# Substitutions in a minibinder against an LprI-like domain

The target is a lysozyme inhibitor LprI-like N-terminal domain-containing protein from Gammaproteobacteria.

Target sequence: MNFMTKTTLALLATSGLAAALISPLANAAHPSFDCAKATHEAEQLICKDAELAELDQRLAELYATLMKHTPASQQGALKTEQRGWVKGRNDCWKSDDQRGCIKAEYRSRIKELKDR

Starting binder sequence: NQELEDELAYLAYRLARLRRSPAYQAYYRRRQRQGPAAARRAGNRREQQEEQAYRLYLYYQQQYQQLQRRIAQ

Here is the predicted structure of the unmutated complex.
Amino acid sequence: MNFMTKTTLALLATSGLAAALISPLANAAHPSFDCAKATHEAEQLICKDAELAELDQRLAELYATLMKHTPASQQGALKTEQRGWVKGRNDCWKSDDQRGCIKAEYRSRIKELKDR
Amino acid sequence: NQELEDELAYLAYRLARLRRSPAYQAYYRRRQRQGPAAARRAGNRREQQEEQAYRLYLYYQQQYQQLQRRIAQ
């Protein structure tokens, strides 16, 4: 009786490990900007699309790294360049394929920043 | 205002991207070696695309300067 009871409790313990594998939000894509404040149609689409949000995270990380290694005298120009790129990305609402336009803008910008 | 500043930033980005492009750089180097008139006599498709990149750069540069003047008024 006692050995069978101990064995039953061990099987219940293994059920707890399965719960740890059902934590999908640990790596959930989230863009670098505040989605509660997103007013542009392109931003709202990025917030709803996991692939686009992941691309935004990758770009934001590349941009932050580049900024840290940019001399202070040149940081203003890099900030202006990034602000201009964001406008171009947000203008994708004018495209027949807004999602494809945004995805292409992210992929192109990531390549540009990697080559710097 | 903010919209005009965002447009100025967009033009600055387009200029920076064009300046770094292989097509612009190739045309710029040819222009330095041969002068403007010789560089414009491009014969093949690649050289025509290089001239187009340079002309587009000049167009955006003019738009940028015009917008700066409007903002200063």
């Amino acid at each position: 009786m006692n050995f069978m009871t101990k064995t039953t409790l061990a099987l219940l313990a293994t059920s707890g490990l399965a719960a740890a594998l059902i934590s999908p939000l640990a790596n959930a894509a989230h863009p670098s900007f505040d989605c509660a404040k997103a007013t542009h149609e392109a931003e709202q689409l990025i917030c709803k699309d996991a692939e686009l949000a992941e691309l935004d995270q990758r770009l934001a990380e590349l941009y932050a790294t580049l900024m840290k290694h940019t001399p202070a005298s040149q940081q203003g120009a890099l900030k202006t360049e990034q602000r201009g790129w964001v406008k171009g990305r947000n203008d994708c609402w004018k495209s027949d394929d807004q999602r494809g336009c945004i995805k292409a803008e992210y992929r192109s910008r990531i390549k540009e920043l990697k080559d710097r | 205002n903010q919209e005009l500043e965002d447009e100025l930033a967009y033009l600055a980005y387009r200029l920076a991207r064009l300046r770094r492009s292989p097509a612009y750089q190739a045309y710029y180097r040819r222009r330095q070696r041969q002068g403007p008139a010789a560089a414009r006599r491009a014969g093949n498709r690649r050289e025509q695309q290089e001239e187009q990149a340079y002309r587009l750069y000049l167009y955006y540069q003019q738009q940028y300067q015009q917008l700066q003047r409007r903002i200063a008024q």

All structures and binding outcomes here are computed predictions, not measurements.

## Glu7Gln

With Glu7Gln, predicted binding is about the same as for the starting binder, which remains the incumbent, or best design so far. Glu7, in the binder's first helix, forms a salt bridge with target Lys87, whereas neutral glutamine only grazes it. The charge pair appears dispensable.

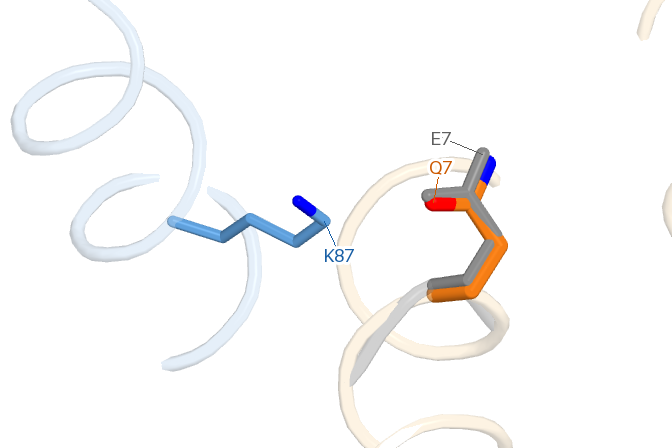
Glu7Gln beside target Lys87, with the old side chain gray, the new one orange and target residues blue. Throughout, dashed lines are the polar contacts of just the one model drawn; the discussion ignores those that don't recur across predictions.

## Tyr10Trp and Tyr13His

For Tyr10Trp with Tyr13His, the prediction is far weaker binding, and both are dropped. In the incumbent's first helix, Tyr10 rests against target Lys87 and Gly88, while Tyr13 covers target Glu81, Gly84 and Trp85 and hydrogen-bonds to Glu112. The variant has no reliable placement. Tryptophan may be too bulky, or histidine too short, but the pair cannot be separated.

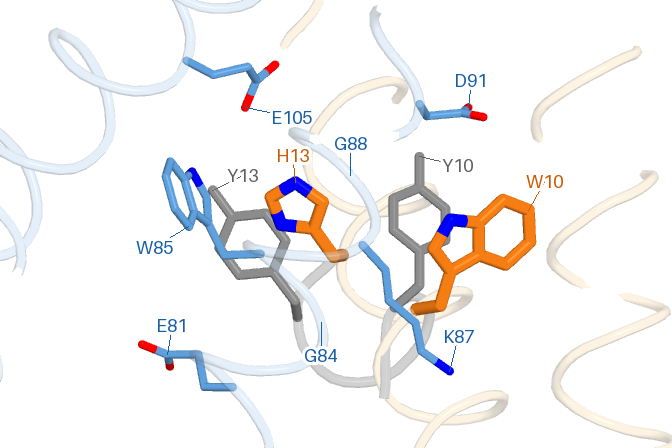
Tyr10Trp and Tyr13His with target residues including Glu81, Gly84, Trp85, Lys87 and Gly88.

## Gln2Arg and Arg31Leu

The binder with Gln2Arg and Arg31Leu should bind more avidly than the incumbent, and replaces it. Position 2 goes from no lasting contact to brushing target Arg83, while position 31, in the second helix, makes none before or after. Elsewhere, binder Glu5 gains a salt bridge with Arg83. That may explain the gain, though neither substitution can claim it alone.

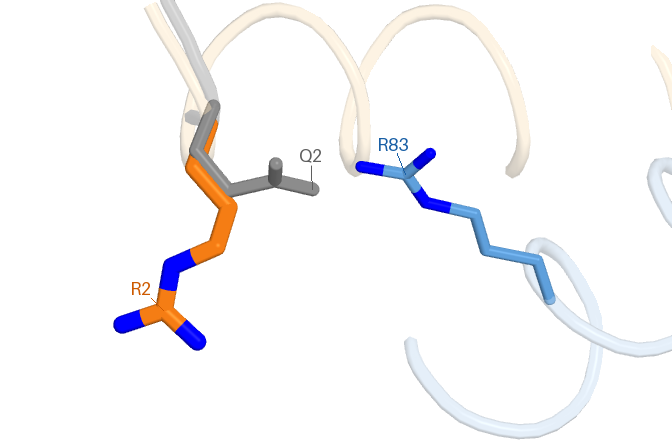
Gln2Arg beside target Arg83.

## Arg2Glu and Arg20Gly

Arg2Glu with Arg20Gly greatly weakens predicted binding, so the incumbent stays. The model cannot dock this design with confidence. Binder Arg2 only skims target Arg83, but Arg20 forms a salt bridge with target Glu81. Glycine removes that charge and tends to loosen helices, making it the likelier, though unproven, culprit.

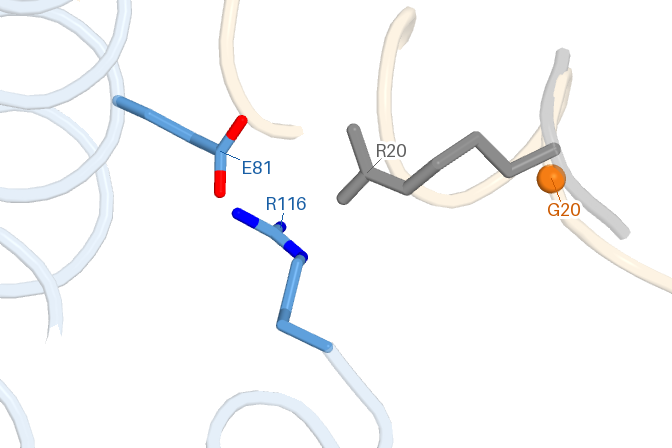
Arg20Gly with target Glu81 and Arg116.

## Arg19Tyr and Gly43Lys

The variant carrying Arg19Tyr and Gly43Lys is predicted to engage the target more strongly, and becomes the incumbent. Neither position 19, in the first helix, nor position 43, in a loop, holds a steady target contact before or after. Binder Arg17 even loses its packing against target Glu112, so the contacts do not explain the improvement.

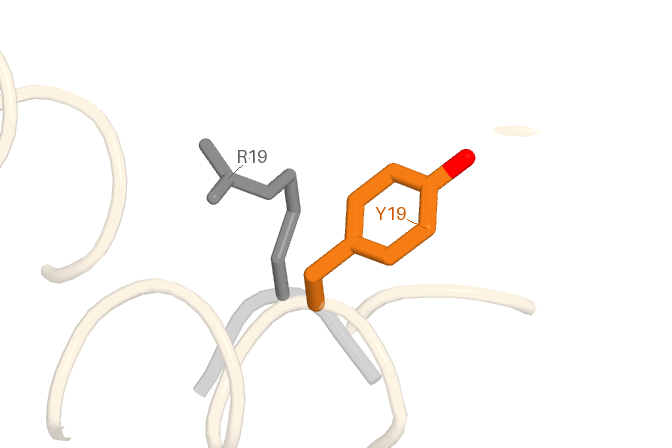
Arg19Tyr, with no target residue close enough to draw.

## Gln48Arg

On this prediction, Gln48Arg makes little difference to binding, and it is not kept. Neither side chain at this fourth-helix position steadily touches the target, so the added charge has no evident partner there.

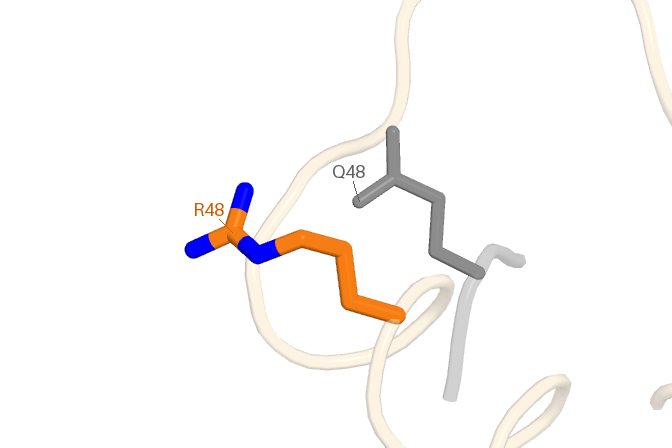
Gln48Arg, with no target residue within drawing range.

## Glu7His and Arg29Gln

If Glu7His and Arg29Gln are introduced, expected binding hardly changes, and the incumbent stands. Like glutamine, histidine trades the salt bridge with target Lys87 for a glancing contact. Binder position 29, in the second helix, has no stable target contact either way.

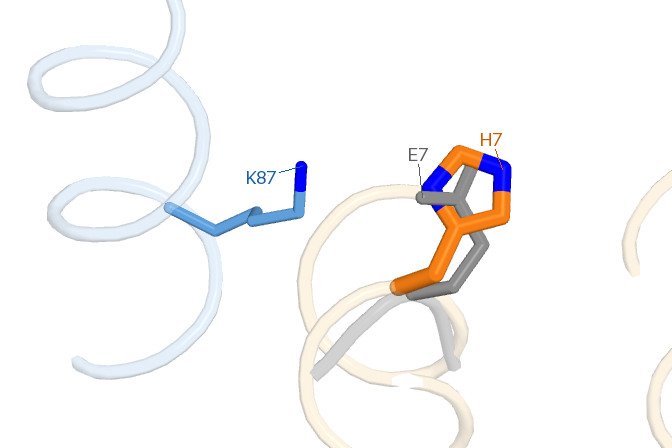
Glu7His beside target Lys87.

## Ala12Phe

For Ala12Phe, the prediction is improved binding, giving a new incumbent. Alanine, in the binder's first helix, scarcely reaches target Thr80. Phenylalanine lies against Ala77, Thr80 and Glu81, successive turns of a target helix. Even polar residues offer carbon surfaces, and the broad ring probably buries some that alanine leaves exposed.

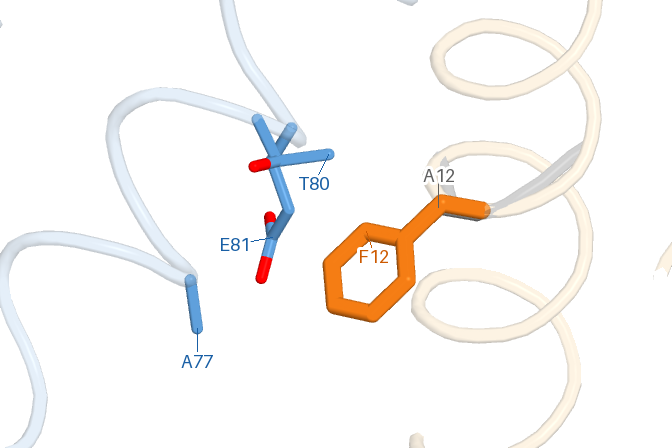
Ala12Phe with target Ala77, Thr80 and Glu81.

## Glu5Tyr and Arg20Asp

The binder with Glu5Tyr and Arg20Asp should bind far less avidly, and is set aside. Tyr5 leans on target Arg83 but cannot preserve the salt bridge. Asp20 loses the bridge to target Glu81, which now shares its charge, and makes no steady contact. New packing by binder Arg17 on target Glu112 and binder Tyr54 on target Gly76 does not compensate. Either lost bridge could matter.

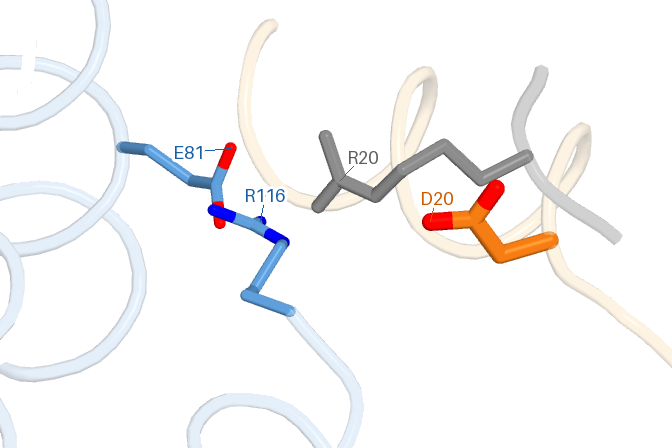
Arg20Asp with target Glu81 and Arg116.

## Phe12Leu and Tyr13Pro

Phe12Leu with Tyr13Pro sharply weakens modelled binding, and neither is retained. No trustworthy complex emerges. The design removes both rings that meet target Glu81, along with the hydrogen bond to target Glu112. Proline also lacks the backbone hydrogen a helix needs, so it may distort the binding helix.

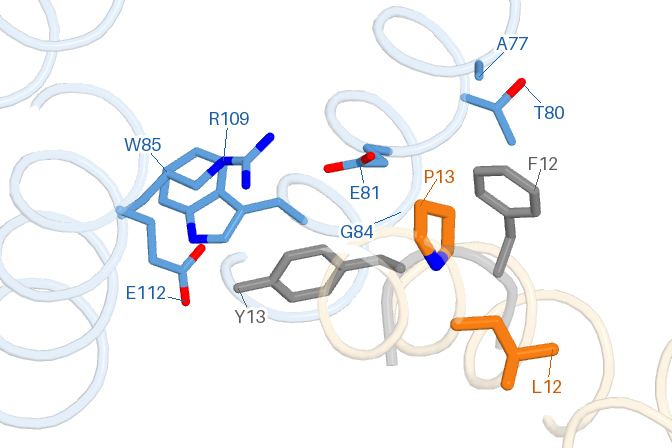
Phe12Leu and Tyr13Pro laid onto the earlier design's pose, with target residues including Thr80, Glu81, Trp85 and Glu112.

## Glu7Gln and Arg55Gln

The Glu7Gln and Arg55Gln variant is predicted to engage the target about as strongly as the incumbent, which stays. The salt bridge to target Lys87 again fades to a light touch. Position 55, in the fourth helix, makes no lasting contact, and binder Arg20 settles against target Arg116 without apparent net benefit.

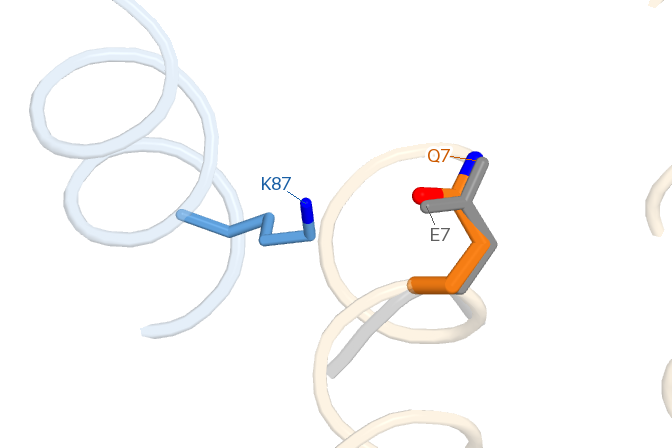
Glu7Gln with target Lys87.

## Glu7Gln and Gln65Glu

On this prediction, Glu7Gln with Gln65Glu leaves binding much as it is, so neither is adopted. Gln7 once more just skims target Lys87, and position 65, in the fourth helix, finds no steady partner with either residue. Binder Arg17 regains its packing against target Glu112, which seems to count for little.

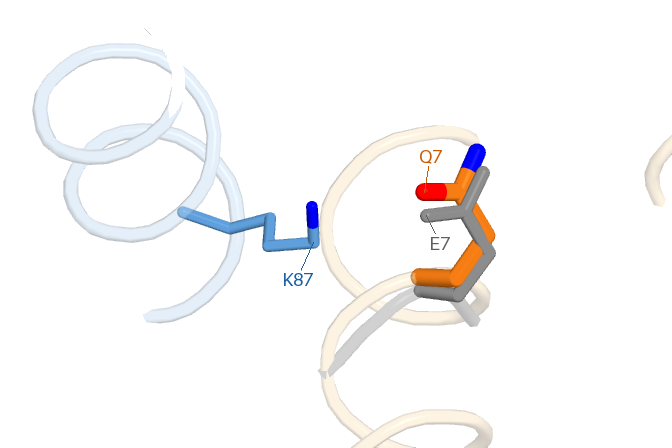
Glu7Gln next to target Lys87.

## Tyr10Phe and Arg17Lys

If Tyr10Phe and Arg17Lys are introduced, predicted binding is essentially unchanged, as is the incumbent. Phenylalanine covers target Gly84, Lys87 and Gly88 just as tyrosine does, suggesting that the hydroxyl is unnecessary. Glycines have no side chain, so a flat ring can sit close to the backbone. Lys17 preserves the salt bridge with target Glu112, and both it and binder Tyr13 now nestle against that residue.

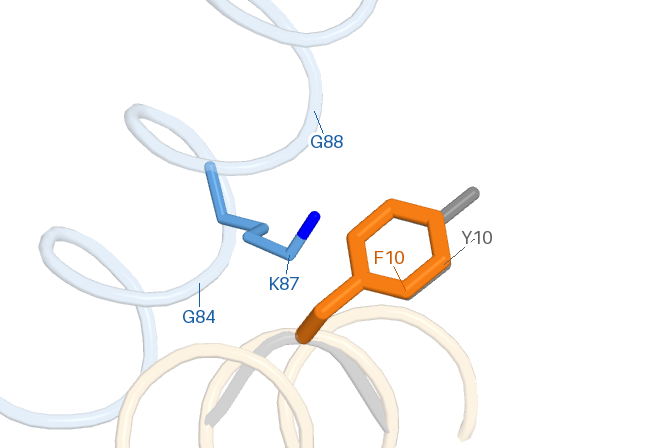
Tyr10Phe with target Gly84, Lys87 and Gly88.

## Phe12Leu

For Phe12Leu alone, the prediction is much weaker binding, and phenylalanine stays. Where the ring spans target Ala77, Thr80 and Glu81, leucine hardly reaches Thr80. Binder Tyr10 also loses its packing on target Gly84, and binder Ala16 on target Glu81. Hydrophobicity alone seems insufficient, and the ring's shape may help seat the whole helix.

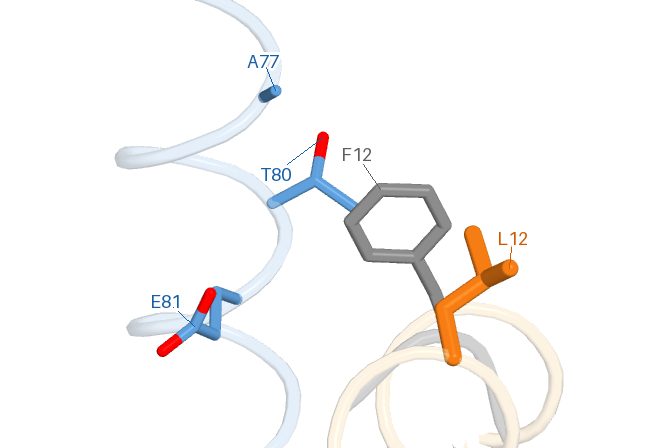
Phe12Leu with target Ala77, Thr80 and Glu81.

## Phe12Tyr and Tyr13Asn

The binder with Phe12Tyr and Tyr13Asn should bind far less avidly, and is discarded. Its position on the target is uncertain. Tyrosine keeps a ring at position 12, but small, polar asparagine is unlikely to replace Tyr13 across target Gly84 and Trp85. That suggests position 13 is responsible, although the added hydroxyl at 12 could contribute.

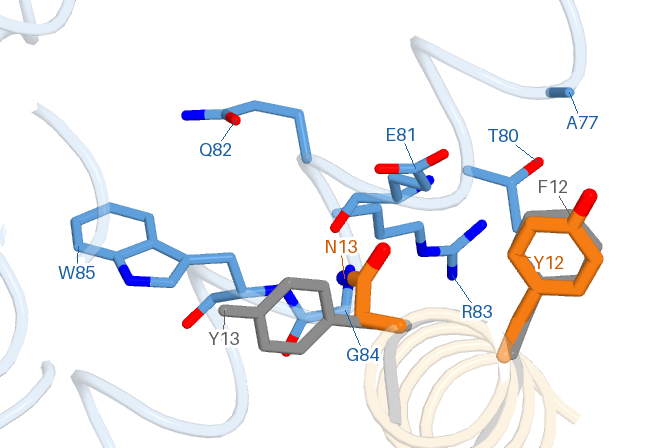
Phe12Tyr and Tyr13Asn laid onto the earlier design's pose, with target residues including Ala77, Thr80, Glu81, Gly84 and Trp85.

## Glu5Leu

Glu5Leu greatly weakens predicted binding, and is rejected. Like tyrosine before it, leucine rests against target Arg83 but cannot pair with its charge. New packing between binder Arg20 and target Arg116 does not offset the loss. As a lone substitution, this is good evidence that position 5 needs its salt bridge.

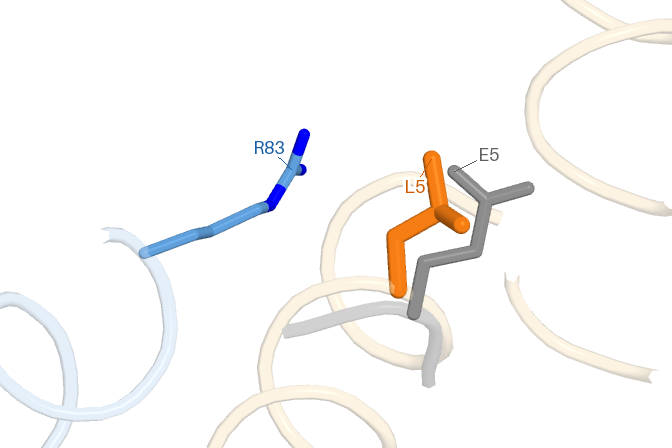
Glu5Leu beside target Arg83.

## Asn1Ser and Phe12Ala

The Asn1Ser and Phe12Ala variant is predicted to engage the target less strongly, so the incumbent holds. The binder's first residue has no steady contact either way. Alanine gives up the ring's hold on target Ala77, Thr80 and Glu81, the probable cause, although binder Tyr13 and Arg17 gain packing on target Arg109 and Glu112, respectively. The drop is milder than with leucine, so size alone does not explain position 12.

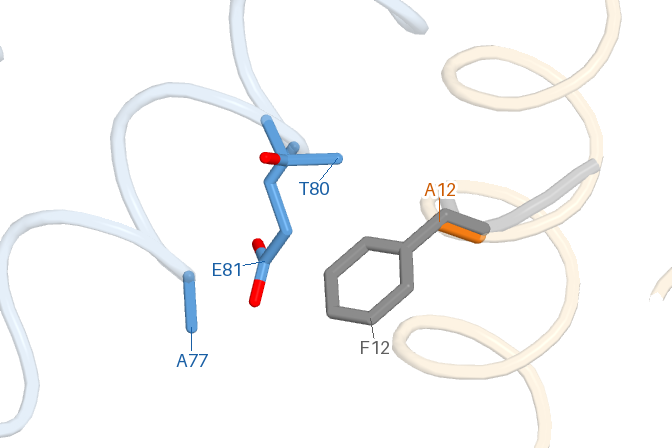
Phe12Ala with target Ala77, Thr80 and Glu81.

## Arg55Gln

On this prediction, Arg55Gln alone leaves binding about the same, and it is not carried forward. Neither residue makes a lasting target contact from the fourth helix, consistent with the neutral result alongside Glu7Gln.

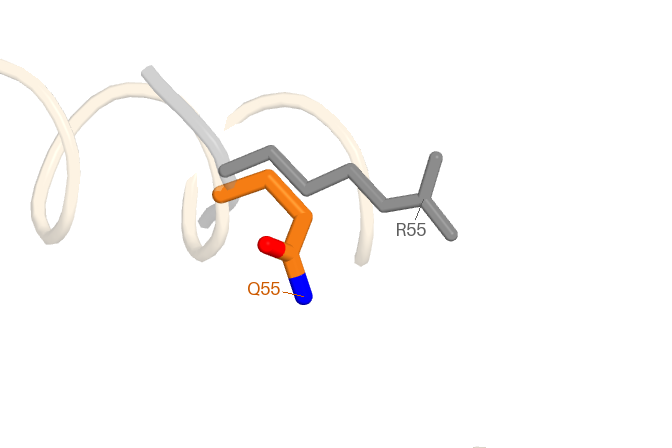
Arg55Gln, with no target residue near enough to show.

## Phe12Lys and Ala16Arg

If Phe12Lys and Ala16Arg are introduced, expected binding falls steeply, and the incumbent remains. The model finds no convincing arrangement. Both original residues sit against target Glu81, and positive replacements might seem to suit it. However, lysine sacrifices the ring, while arginine may crowd the space alanine fits or be repelled by nearby target arginines.

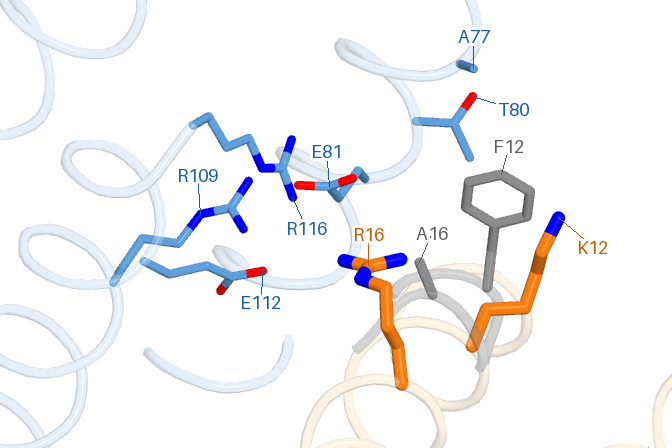
Phe12Lys and Ala16Arg with target Ala77, Thr80, Glu81, Arg109, Glu112 and Arg116.

## What the predictions favor

The best design carries Gln2Arg, Ala12Phe, Arg19Tyr, Arg31Leu and Gly43Lys. It is predicted to bind far better than the starting binder, with a confidently modelled interface.

Final binder sequence: NRELEDELAYLFYRLARLYRSPAYQAYYRRLQRQGPAAARRAKNRREQQEEQAYRLYLYYQQQYQQLQRRIAQ

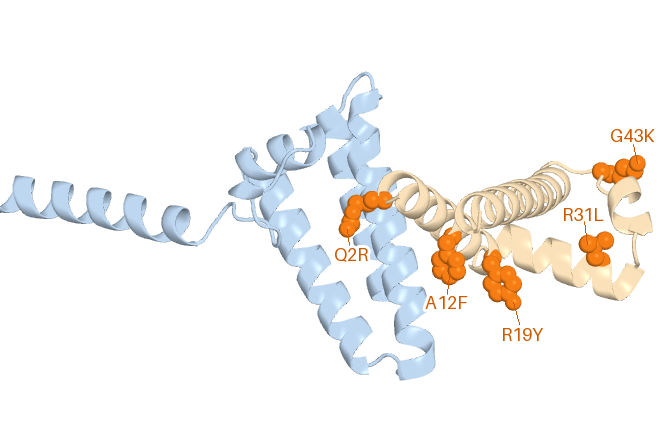
The final complex, with the target pale blue, the binder pale orange and side chains that differ from the start as orange spheres.

The predictions favor one binder helix laying aromatic rings along the target's Ala77 to Gly88 stretch. Position 12 wants phenylalanine against target Ala77, Thr80 and Glu81. Position 10 accepts tyrosine or phenylalanine over target Gly84, Lys87 and Gly88. Tyr13, covering target Trp85 and hydrogen-bonding to Glu112, is best kept, as is the small Ala16, although neither is varied alone.

Salt bridges flank these rings. Binder position 5 wants an acid facing target Arg83, which binder Asp6 also pairs with. Position 17 accepts arginine or lysine opposite target Glu112. Arg20 pairs with target Glu81 and seems worth keeping despite nearby target Arg109 and Arg116, though it too is only changed alongside another residue. The bridge from binder Glu7 to target Lys87 appears optional.

The clearest things to avoid are losing the ring at position 12 and swapping the acid at position 5 for a hydrophobic side chain. Non-tyrosine residues at 13, glycine or aspartate at 20, and arginine at 16 also appear only in designs predicted to bind far worse.